The target was UPF0122 protein MFMK1_002037 from Bacillota.

Target sequence: MLVKTTRMARLFDFYGELLTEKQQLMIELYYHHDLSLGEISDQLAVSRQAVHDNLRRTEKILQEYENKIKLISRYENITLEIIGLQNLLDEAVQDPHLKQRGKKMLDAVKEKLIP

Starting minibinder sequence: MRREKERFEEELEELAKETGSSFAELLPTDDGVELIVVRNPKGTDSEPLKEFYRKLLKVAELYNEFVRARR

Predicted structure:
């Protein structure tokens, strides 16, 4: 039984471009458009079992990419460090000009992390 | 690249002279970022500001590793 999770959505966000167009479409229909396996089966004219097997295989492929490349893990680590910097800036840097420049730098890094 | 960095450093030096503080900036590069720090010649930065710049350097390094892993 396939279960929709926040983690699978993240895997697709970071690694979806590495999937074939057919894999991307099926994952989008299931996770983004919230279609059931039966609805996907009807729309793509394949059996429900073929939909299930394809989605399961795609999930395994996405997890293998994360196991090797660790983009999600690296993203989470950088995000934690940025939070610590934001707190330090808010609590301990008093000069308003330096504080604003620091916030801009941290925001710029955060924007570059988004897939 | 070198000309952009030099112009940016000149702007930070003017700010440092006007305010009496050290300044830092993350300069975009082709494959990541580079942290540039222009120091206050008087050496009067607070300990929290020094810590902020030290940790910012760590973030820049982690970001560059992330970009290289992203391919």
């Amino acid at each position: 039984m396939l279960v929709k999770t926040t983690r699978m959505a993240r895997l697709f966000d970071f690694y979806g471009e590495l999937l074939t167009e057919k894999q991307q479409l099926m994952i989008e229909l299931y996770y983004h458009h919230d279609l059931s396996l039966g609805e996907i089966s009807d729309q793509l004219a394949v059996s429900r079992q073929a939909v299930h097997d394809n989605l399961r295989r795609t999930e395994k492929i996405l997890q293998e990419y994360e196991n090797k490349i660790k983009l999600i893990s690296r993203y989470e680590n950088i995000t934690l460090e940025i939070i610590g910097l934001q707190n330090l800036l808010d609590e301990a840097v008093q000069d308003p000009h330096l504080k604003q420049r620091g916030k801009k730098m941290l925001d710029a890094v955060k924007e570059k992390l988004i897939p | 690249m070198r000309r952009e960095k030099e112009r940016f450093e000149e702007e930070l030096e003017e700010l440092a002279k006007e305010t009496g503080s050290s300044f830092a900036e993350l300069l975009p590069t082709d494959d990541g970022v580079e942290l540039i720090v222009v120091r206050n010649p008087k050496g009067t930065d607070s300990e929290p500001l020094k810590e902020f710049y030290r940790k910012l350097l760590k973030v820049a390094e982690l970001y560059n590793e992330f970009v290289r892993a992203r391919r």

All structures and outcomes described here were computational predictions, assessed at the binding interface, and none was measured.

Design 1 mutated binder phenylalanine 23 to tyrosine, leucine 56 to isoleucine and phenylalanine 66 to valine. Phe23 had touched target Leu98 and Arg101; Leu56, target Met105; and Phe66, target Phe14, Leu71, Ile78 and Leu113. The predicted outcome was a large loss of affinity against the starting baseline. No reliable pose emerged; valine may have been too small for Phe66's hydrophobic patch, although no mutation was isolated.

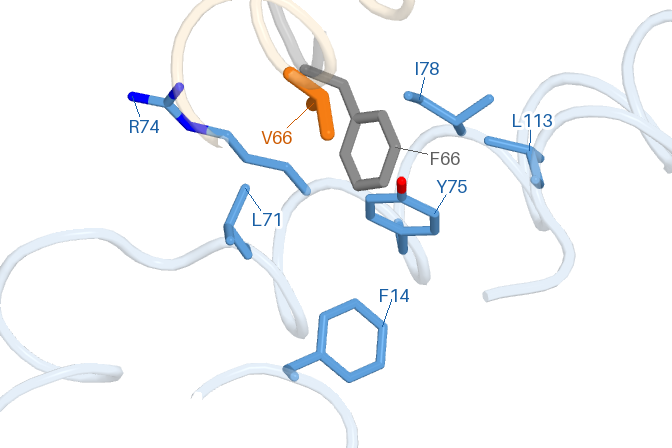
Phenylalanine 66 to valine (old side chain gray, new orange), with target residues including Phe14, Leu71, Ile78 and Leu113 in blue. Throughout, dashed lines are the polar contacts of just the one model drawn; the text goes by what most predictions agree on, which may be fewer bonds.

Design 2 changed alanine 24 to lysine, tyrosine 63 to leucine and arginine 70 to tryptophan. Ala24 had grazed target Arg101 and Met105, Tyr63 had contacted target Lys112 and Leu113, and Arg70 had touched target Leu71 and hydrogen-bonded to Lys112's backbone. Carrying these mutations, the binder was expected to attach much less firmly. Its placement was too uncertain to reveal why.

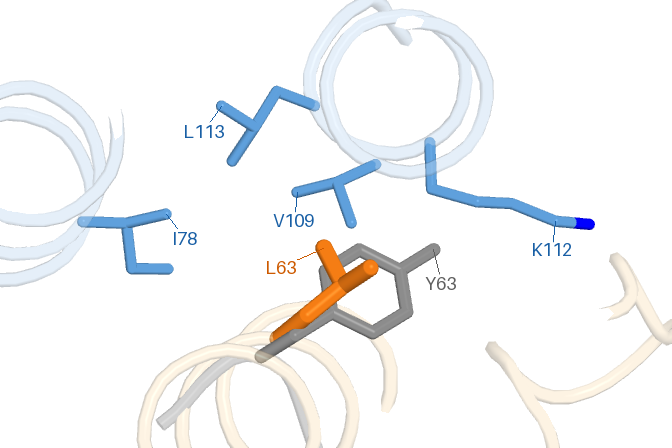
Tyrosine 63 to leucine, with target Ile78, Val109, Lys112 and Leu113.

Design 3 changed phenylalanine 23 to glutamate and alanine 24 to phenylalanine, on the strand facing target Leu98, Arg101 and Met105. The variant was predicted to be a far worse binder than the baseline. No dependable pose was found; a charge beside nonpolar Leu98 was one possible cost.

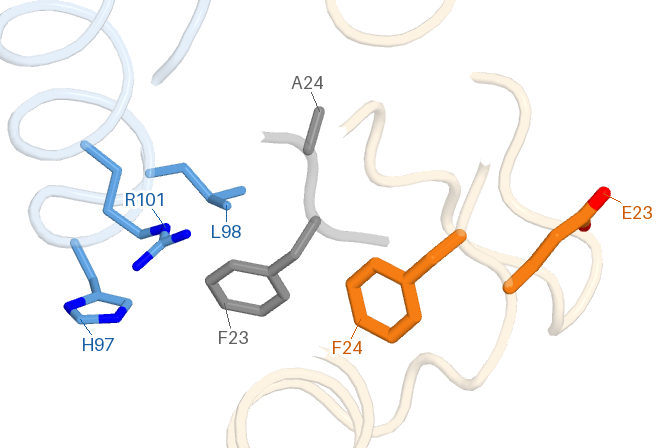
Phenylalanine 23 to glutamate and alanine 24 to phenylalanine, overlaid on the baseline pose, with target His97, Leu98 and Arg101.

Design 4 changed phenylalanine 52 to methionine in the second helix, where the ring had contacted target Leu85, Leu88, Leu89, Gly102 and Leu106. This binder was predicted to outbind the baseline and replaced it. Met52 touched target Ala92 and Val93 instead. Binder Leu49 and Leu56 lost contacts, but Glu11 gained a salt bridge to target Arg101, and Leu15 reached target Leu98 and Arg101. Flexible methionine probably let the binder resettle and engage its first helix.

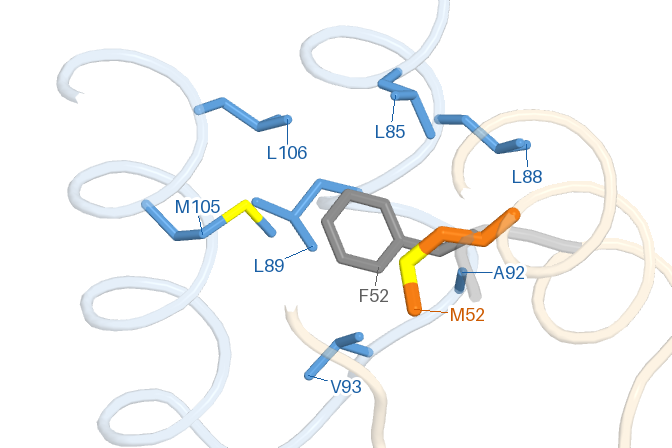
Phenylalanine 52 to methionine, with target Leu85, Leu88, Leu89, Ala92 and Val93.

Design 5 changed tyrosine 53 to phenylalanine and lysine 55 to arginine. Tyr53 had made no consistent contact, while Lys55 had formed a salt bridge with target Glu81 and touched Leu85. Computed binding came out stronger, and both mutations entered the baseline. Phe53 remained unengaged and Arg55 kept only the Leu85 contact, so the contacts did not explain the gain.

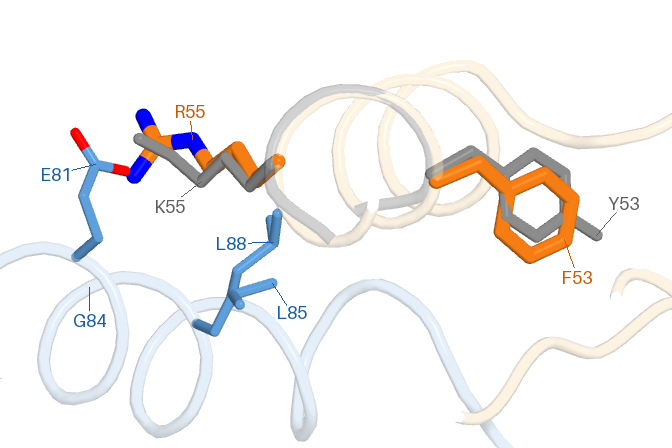
Lysine 55 to arginine and tyrosine 53 to phenylalanine, with target Glu81, Gly84, Leu85 and Leu88.

Design 6 changed leucine 15 to alanine and alanine 69 to glycine. Leu15 had rested against target Leu98 and Arg101, and Ala69 against target Arg74. The prediction was a large drop in affinity. The pose was unresolved, but both mutations removed packing surface, and glycine may have loosened the helix.

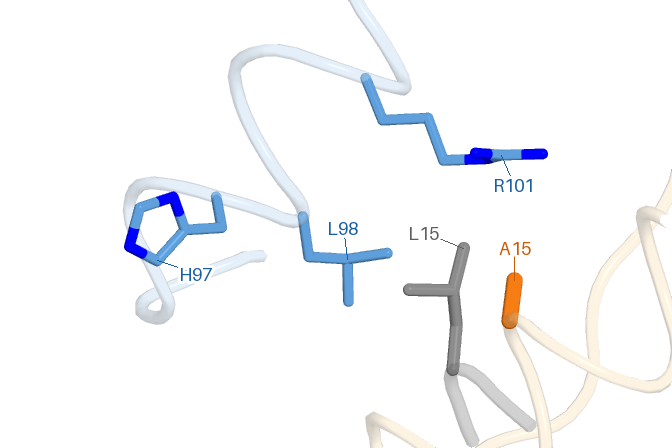
Leucine 15 to alanine, with target His97, Leu98 and Arg101.

Design 7 changed leucine 56 to phenylalanine, valine 59 to glycine and leucine 62 to tyrosine. Together, these residues had covered target Ile78, Glu81, Ile82 and Leu85. The binder was expected to hold far less firmly. It could not be placed reliably; two added rings around a missing side chain plausibly spoiled the fit between helices.

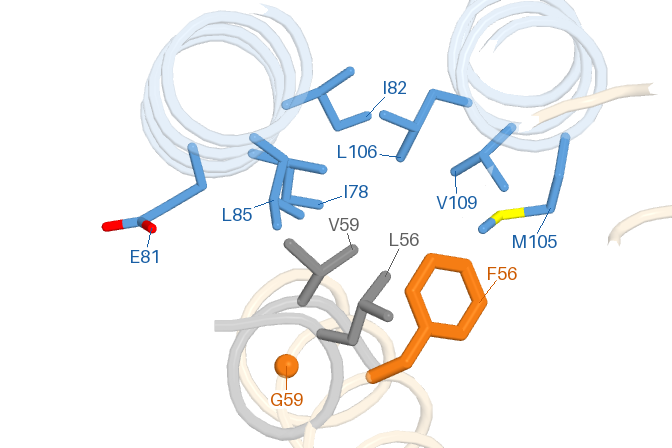
Leucine 56 to phenylalanine and valine 59 to glycine, overlaid on the baseline pose, with target Glu81, Ile82, Leu85 and Met105.

Design 8 changed phenylalanine 23 to tyrosine and leucine 26 to phenylalanine. Phe23 had touched target Val93 and Leu98, and Leu26 target Met105 and Val109. The variant was modelled as a much poorer binder than the baseline. Phe26 kept both partners, but Tyr23 lost Val93. Despite gains along the second helix, binder Glu11, Leu12 and Leu15 lost contacts, suggesting that the bulkier strand displaced the first helix.

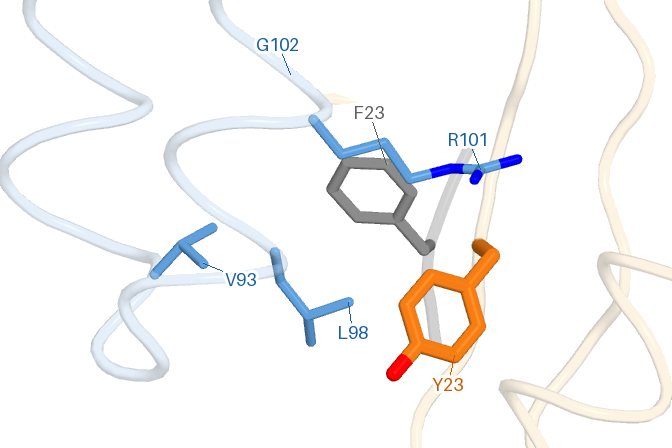
Phenylalanine 23 to tyrosine, with target Val93, Leu98, Arg101 and Gly102.

Design 9 changed leucine 62 to arginine, opposite target Ile78. This binder was predicted to underperform the baseline badly. Arg62 left Ile78 for a salt bridge with target Glu81, which also paired with binder Arg55 but lost binder Lys58. Hydrophobic packing had apparently been traded for competition over one carboxylate.

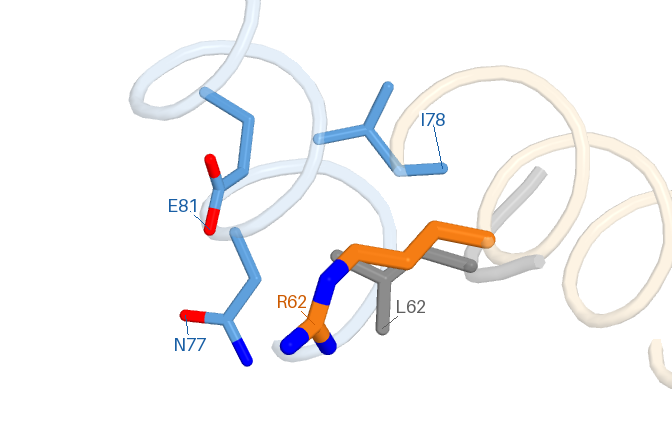
Leucine 62 to arginine, with target Asn77, Ile78 and Glu81.

Design 10 changed leucine 26 to isoleucine and lysine 58 to asparagine. Leu26 had contacted target Met105 and Val109, and Lys58 had paired with target Glu81. Computed binding came out far weaker than the baseline's. No trustworthy pose remained, though losing the positive charge may have contributed.

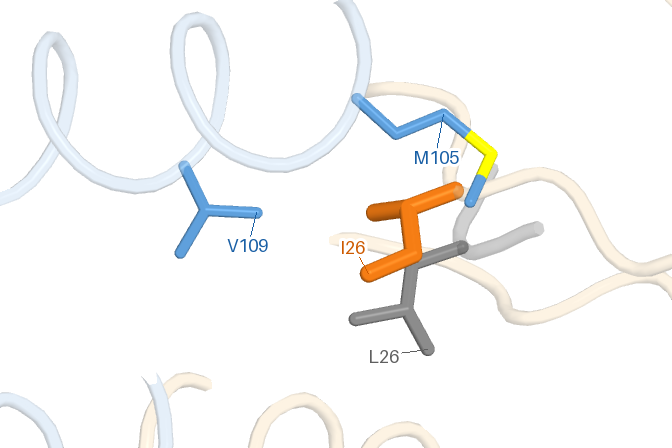
Leucine 26 to isoleucine, with target Met105 and Val109.

Design 11 changed leucine 15 to serine and valine 59 to arginine. Leu15 had touched target Leu98 and Arg101, and Val59 target Glu81, Ile82 and Leu85. A large loss of affinity was predicted. The binding mode was uncertain; polar side chains probably suited these largely nonpolar sites poorly.

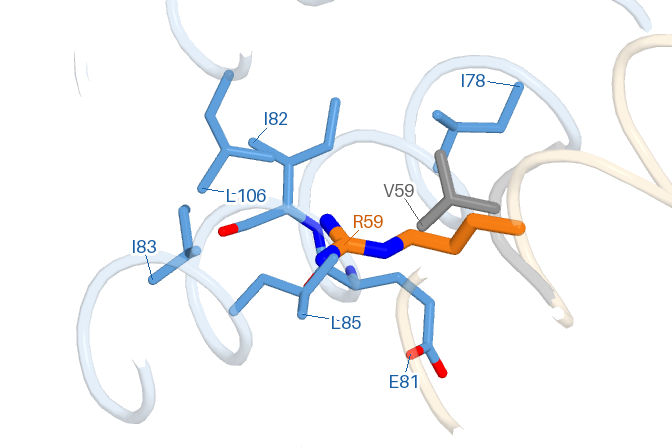
Valine 59 to arginine, overlaid on the baseline pose, with target Ile78, Glu81, Ile82 and Leu85.

Design 12 changed proline 48 to lysine and lysine 58 to valine. Pro48 had lain against target Glu91 and Ala92, while Lys58 had bridged to target Glu81. The binder was expected to attach much more loosely. Lys48 added a salt bridge to Glu91, whereas Val58 kept only packing. Binder Asp30 and Arg55 gained salt bridges too, but these apparently did not offset the lost Lys58 bridge and first-helix contacts.

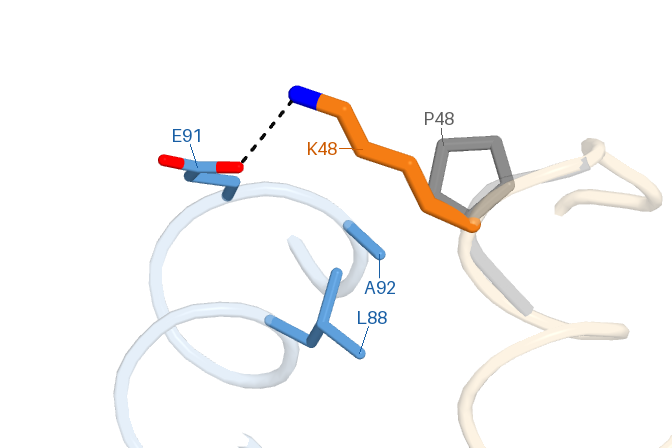
Proline 48 to lysine, with target Leu88, Glu91 and Ala92.

Design 13 changed leucine 15 to glutamine and phenylalanine 66 to methionine. Leu15 had contacted target Leu98 and Arg101, and Phe66 target Phe14, Leu71, Tyr75, Ile78 and Leu113. The variant was a far worse predicted binder than the baseline. Gln15 only brushed Arg101, and Met66 gained target Arg74 but lost Phe14, Leu71 and Leu113. Thinner packing at either site could have been responsible.

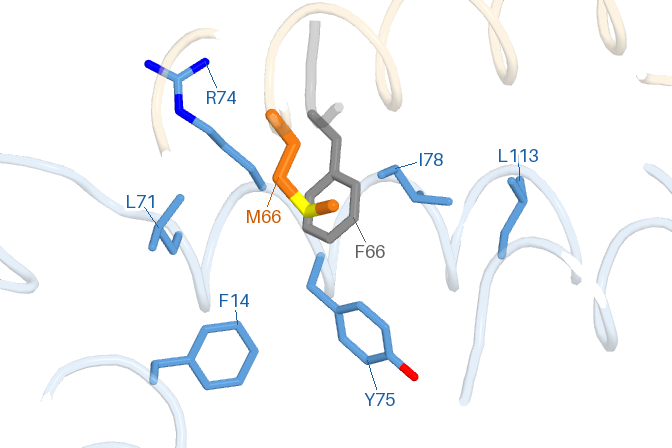
Phenylalanine 66 to methionine, with target Phe14, Leu71, Arg74, Tyr75, Ile78 and Leu113.

Design 14 changed methionine 52 to phenylalanine, tyrosine 63 to phenylalanine and phenylalanine 66 to tyrosine. Met52 had touched target Ala92 and Val93; Tyr63, target Val109, Lys112 and Leu113; and Phe66, the patch around target Phe14. This binder was predicted to outbind the baseline, and all three mutations were retained. Phe52 contacted target Leu85, Leu88, Leu89 and Ala92, while the first helix stayed engaged. Phe63 and Tyr66 kept their predecessors' partners, with Tyr66 adding target Arg74 and a hydrogen bond to Leu113's backbone. Binder Arg55 also paired with target Glu81. Fuller packing and the polar contacts probably helped, but individual contributions were not separable.

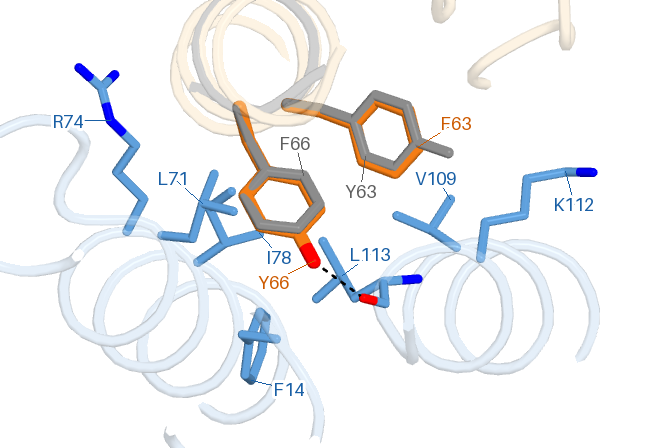
Phenylalanine 66 to tyrosine and tyrosine 63 to phenylalanine, with target Phe14, Leu71, Arg74, Val109, Lys112 and Leu113.

Design 15 changed lysine 42 to asparagine, proline 48 to lysine and valine 59 to leucine. Lys42, in a loop, had lacked stable contacts; Pro48 had touched target Glu91 and Ala92, and Val59 target Glu81, Ile82 and Leu85. Computed binding came out about equal, and the baseline was kept. Asn42 stayed unengaged, Leu59 had the same partners, Lys48 bridged to Glu91, and binder Tyr66 hydrogen-bonded to target Ile114's backbone. Binder Lys58's release of Glu81 may have cancelled the gains.

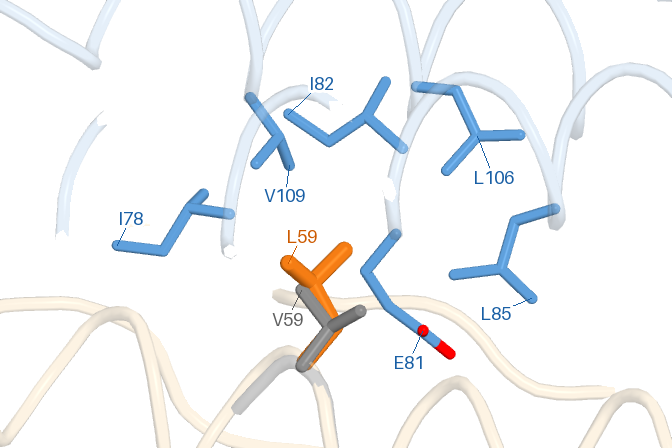
Valine 59 to leucine, with target Ile78, Glu81, Ile82 and Leu85.

Design 16 changed proline 28 to aspartate, arginine 55 to valine and phenylalanine 63 to tyrosine. Pro28 had touched target Lys112; Arg55, target Glu81, Gly84 and Leu85; and Phe63, target Val109, Lys112 and Leu113. Predicted affinity fell sharply. Asp28 paired with Lys112, but Val55 could not bridge to Glu81, Tyr63 lost Val109, and binder Leu12 and Thr19 lost contacts. These losses presumably outweighed the new salt bridge.

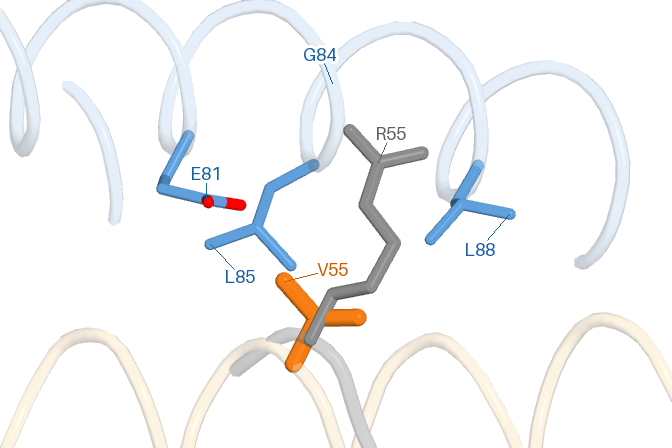
Arginine 55 to valine, with target Glu81, Gly84, Leu85 and Leu88.

Design 17 changed proline 48 to lysine and leucine 62 to arginine. Pro48 had contacted target Glu91 and Ala92, and Leu62 target Ile78. The binder was expected to attach far less firmly than the baseline. No clear pose emerged. Arg62 was the likelier cause, having been harmful alone, whereas Lys48 was tolerated in design 15.

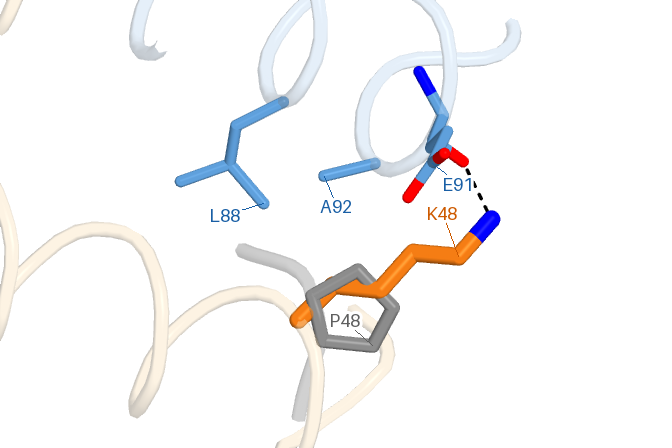
Proline 48 to lysine, with target Leu88, Glu91 and Ala92.

Design 14 was the best overall, with a confidently modelled interface and far stronger predicted binding than the start. Its net mutations were tyrosine 53 to phenylalanine, lysine 55 to arginine, tyrosine 63 to phenylalanine and phenylalanine 66 to tyrosine.

Final sequence: MRREKERFEEELEELAKETGSSFAELLPTDDGVELIVVRNPKGTDSEPLKEFFRRLLKVAELFNEYVRARR

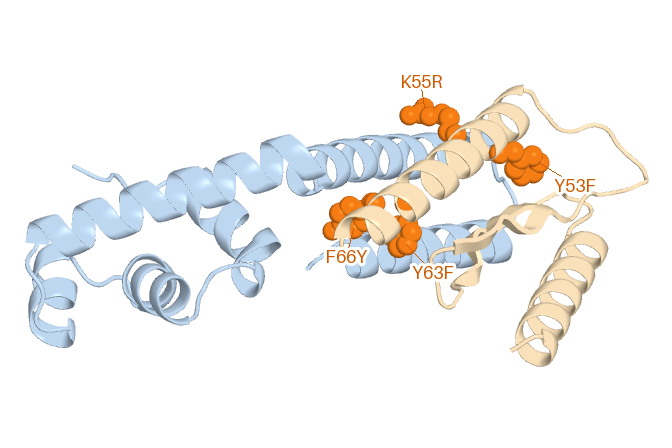
The final complex, with the target pale blue, the binder pale orange and side chains differing from the start as orange spheres.

Overall, the predictions favored a hydrophobic face along the binder's second helix. Phe52 met target Leu85, Leu88 and Leu89, although methionine had been preferred before the first helix engaged. Aliphatic residues at binder positions 56, 59 and 62 covered target Ile78, Ile82, Leu85 and Met105. Aromatic rings suited positions 63 and 66, near target Val109, Leu113 and Phe14, with Tyr66 also reaching the target backbone. Nonpolar binder Leu15, Phe23 and Leu26 extended the packing over target Leu98 and Met105. Complementary charges flanked this surface, with binder Arg55 and Lys58 at target Glu81, and binder Glu11 and Glu25 at target Arg101.

The predictions most directly disfavored arginine at binder position 62. Combined mutations also argued against small or polar residues at 15, glycine or arginine at 59, replacing Phe23, and removing the ring at 66 or the charge at 55 or 58. New salt bridges did not appear to compensate for lost hydrophobic packing.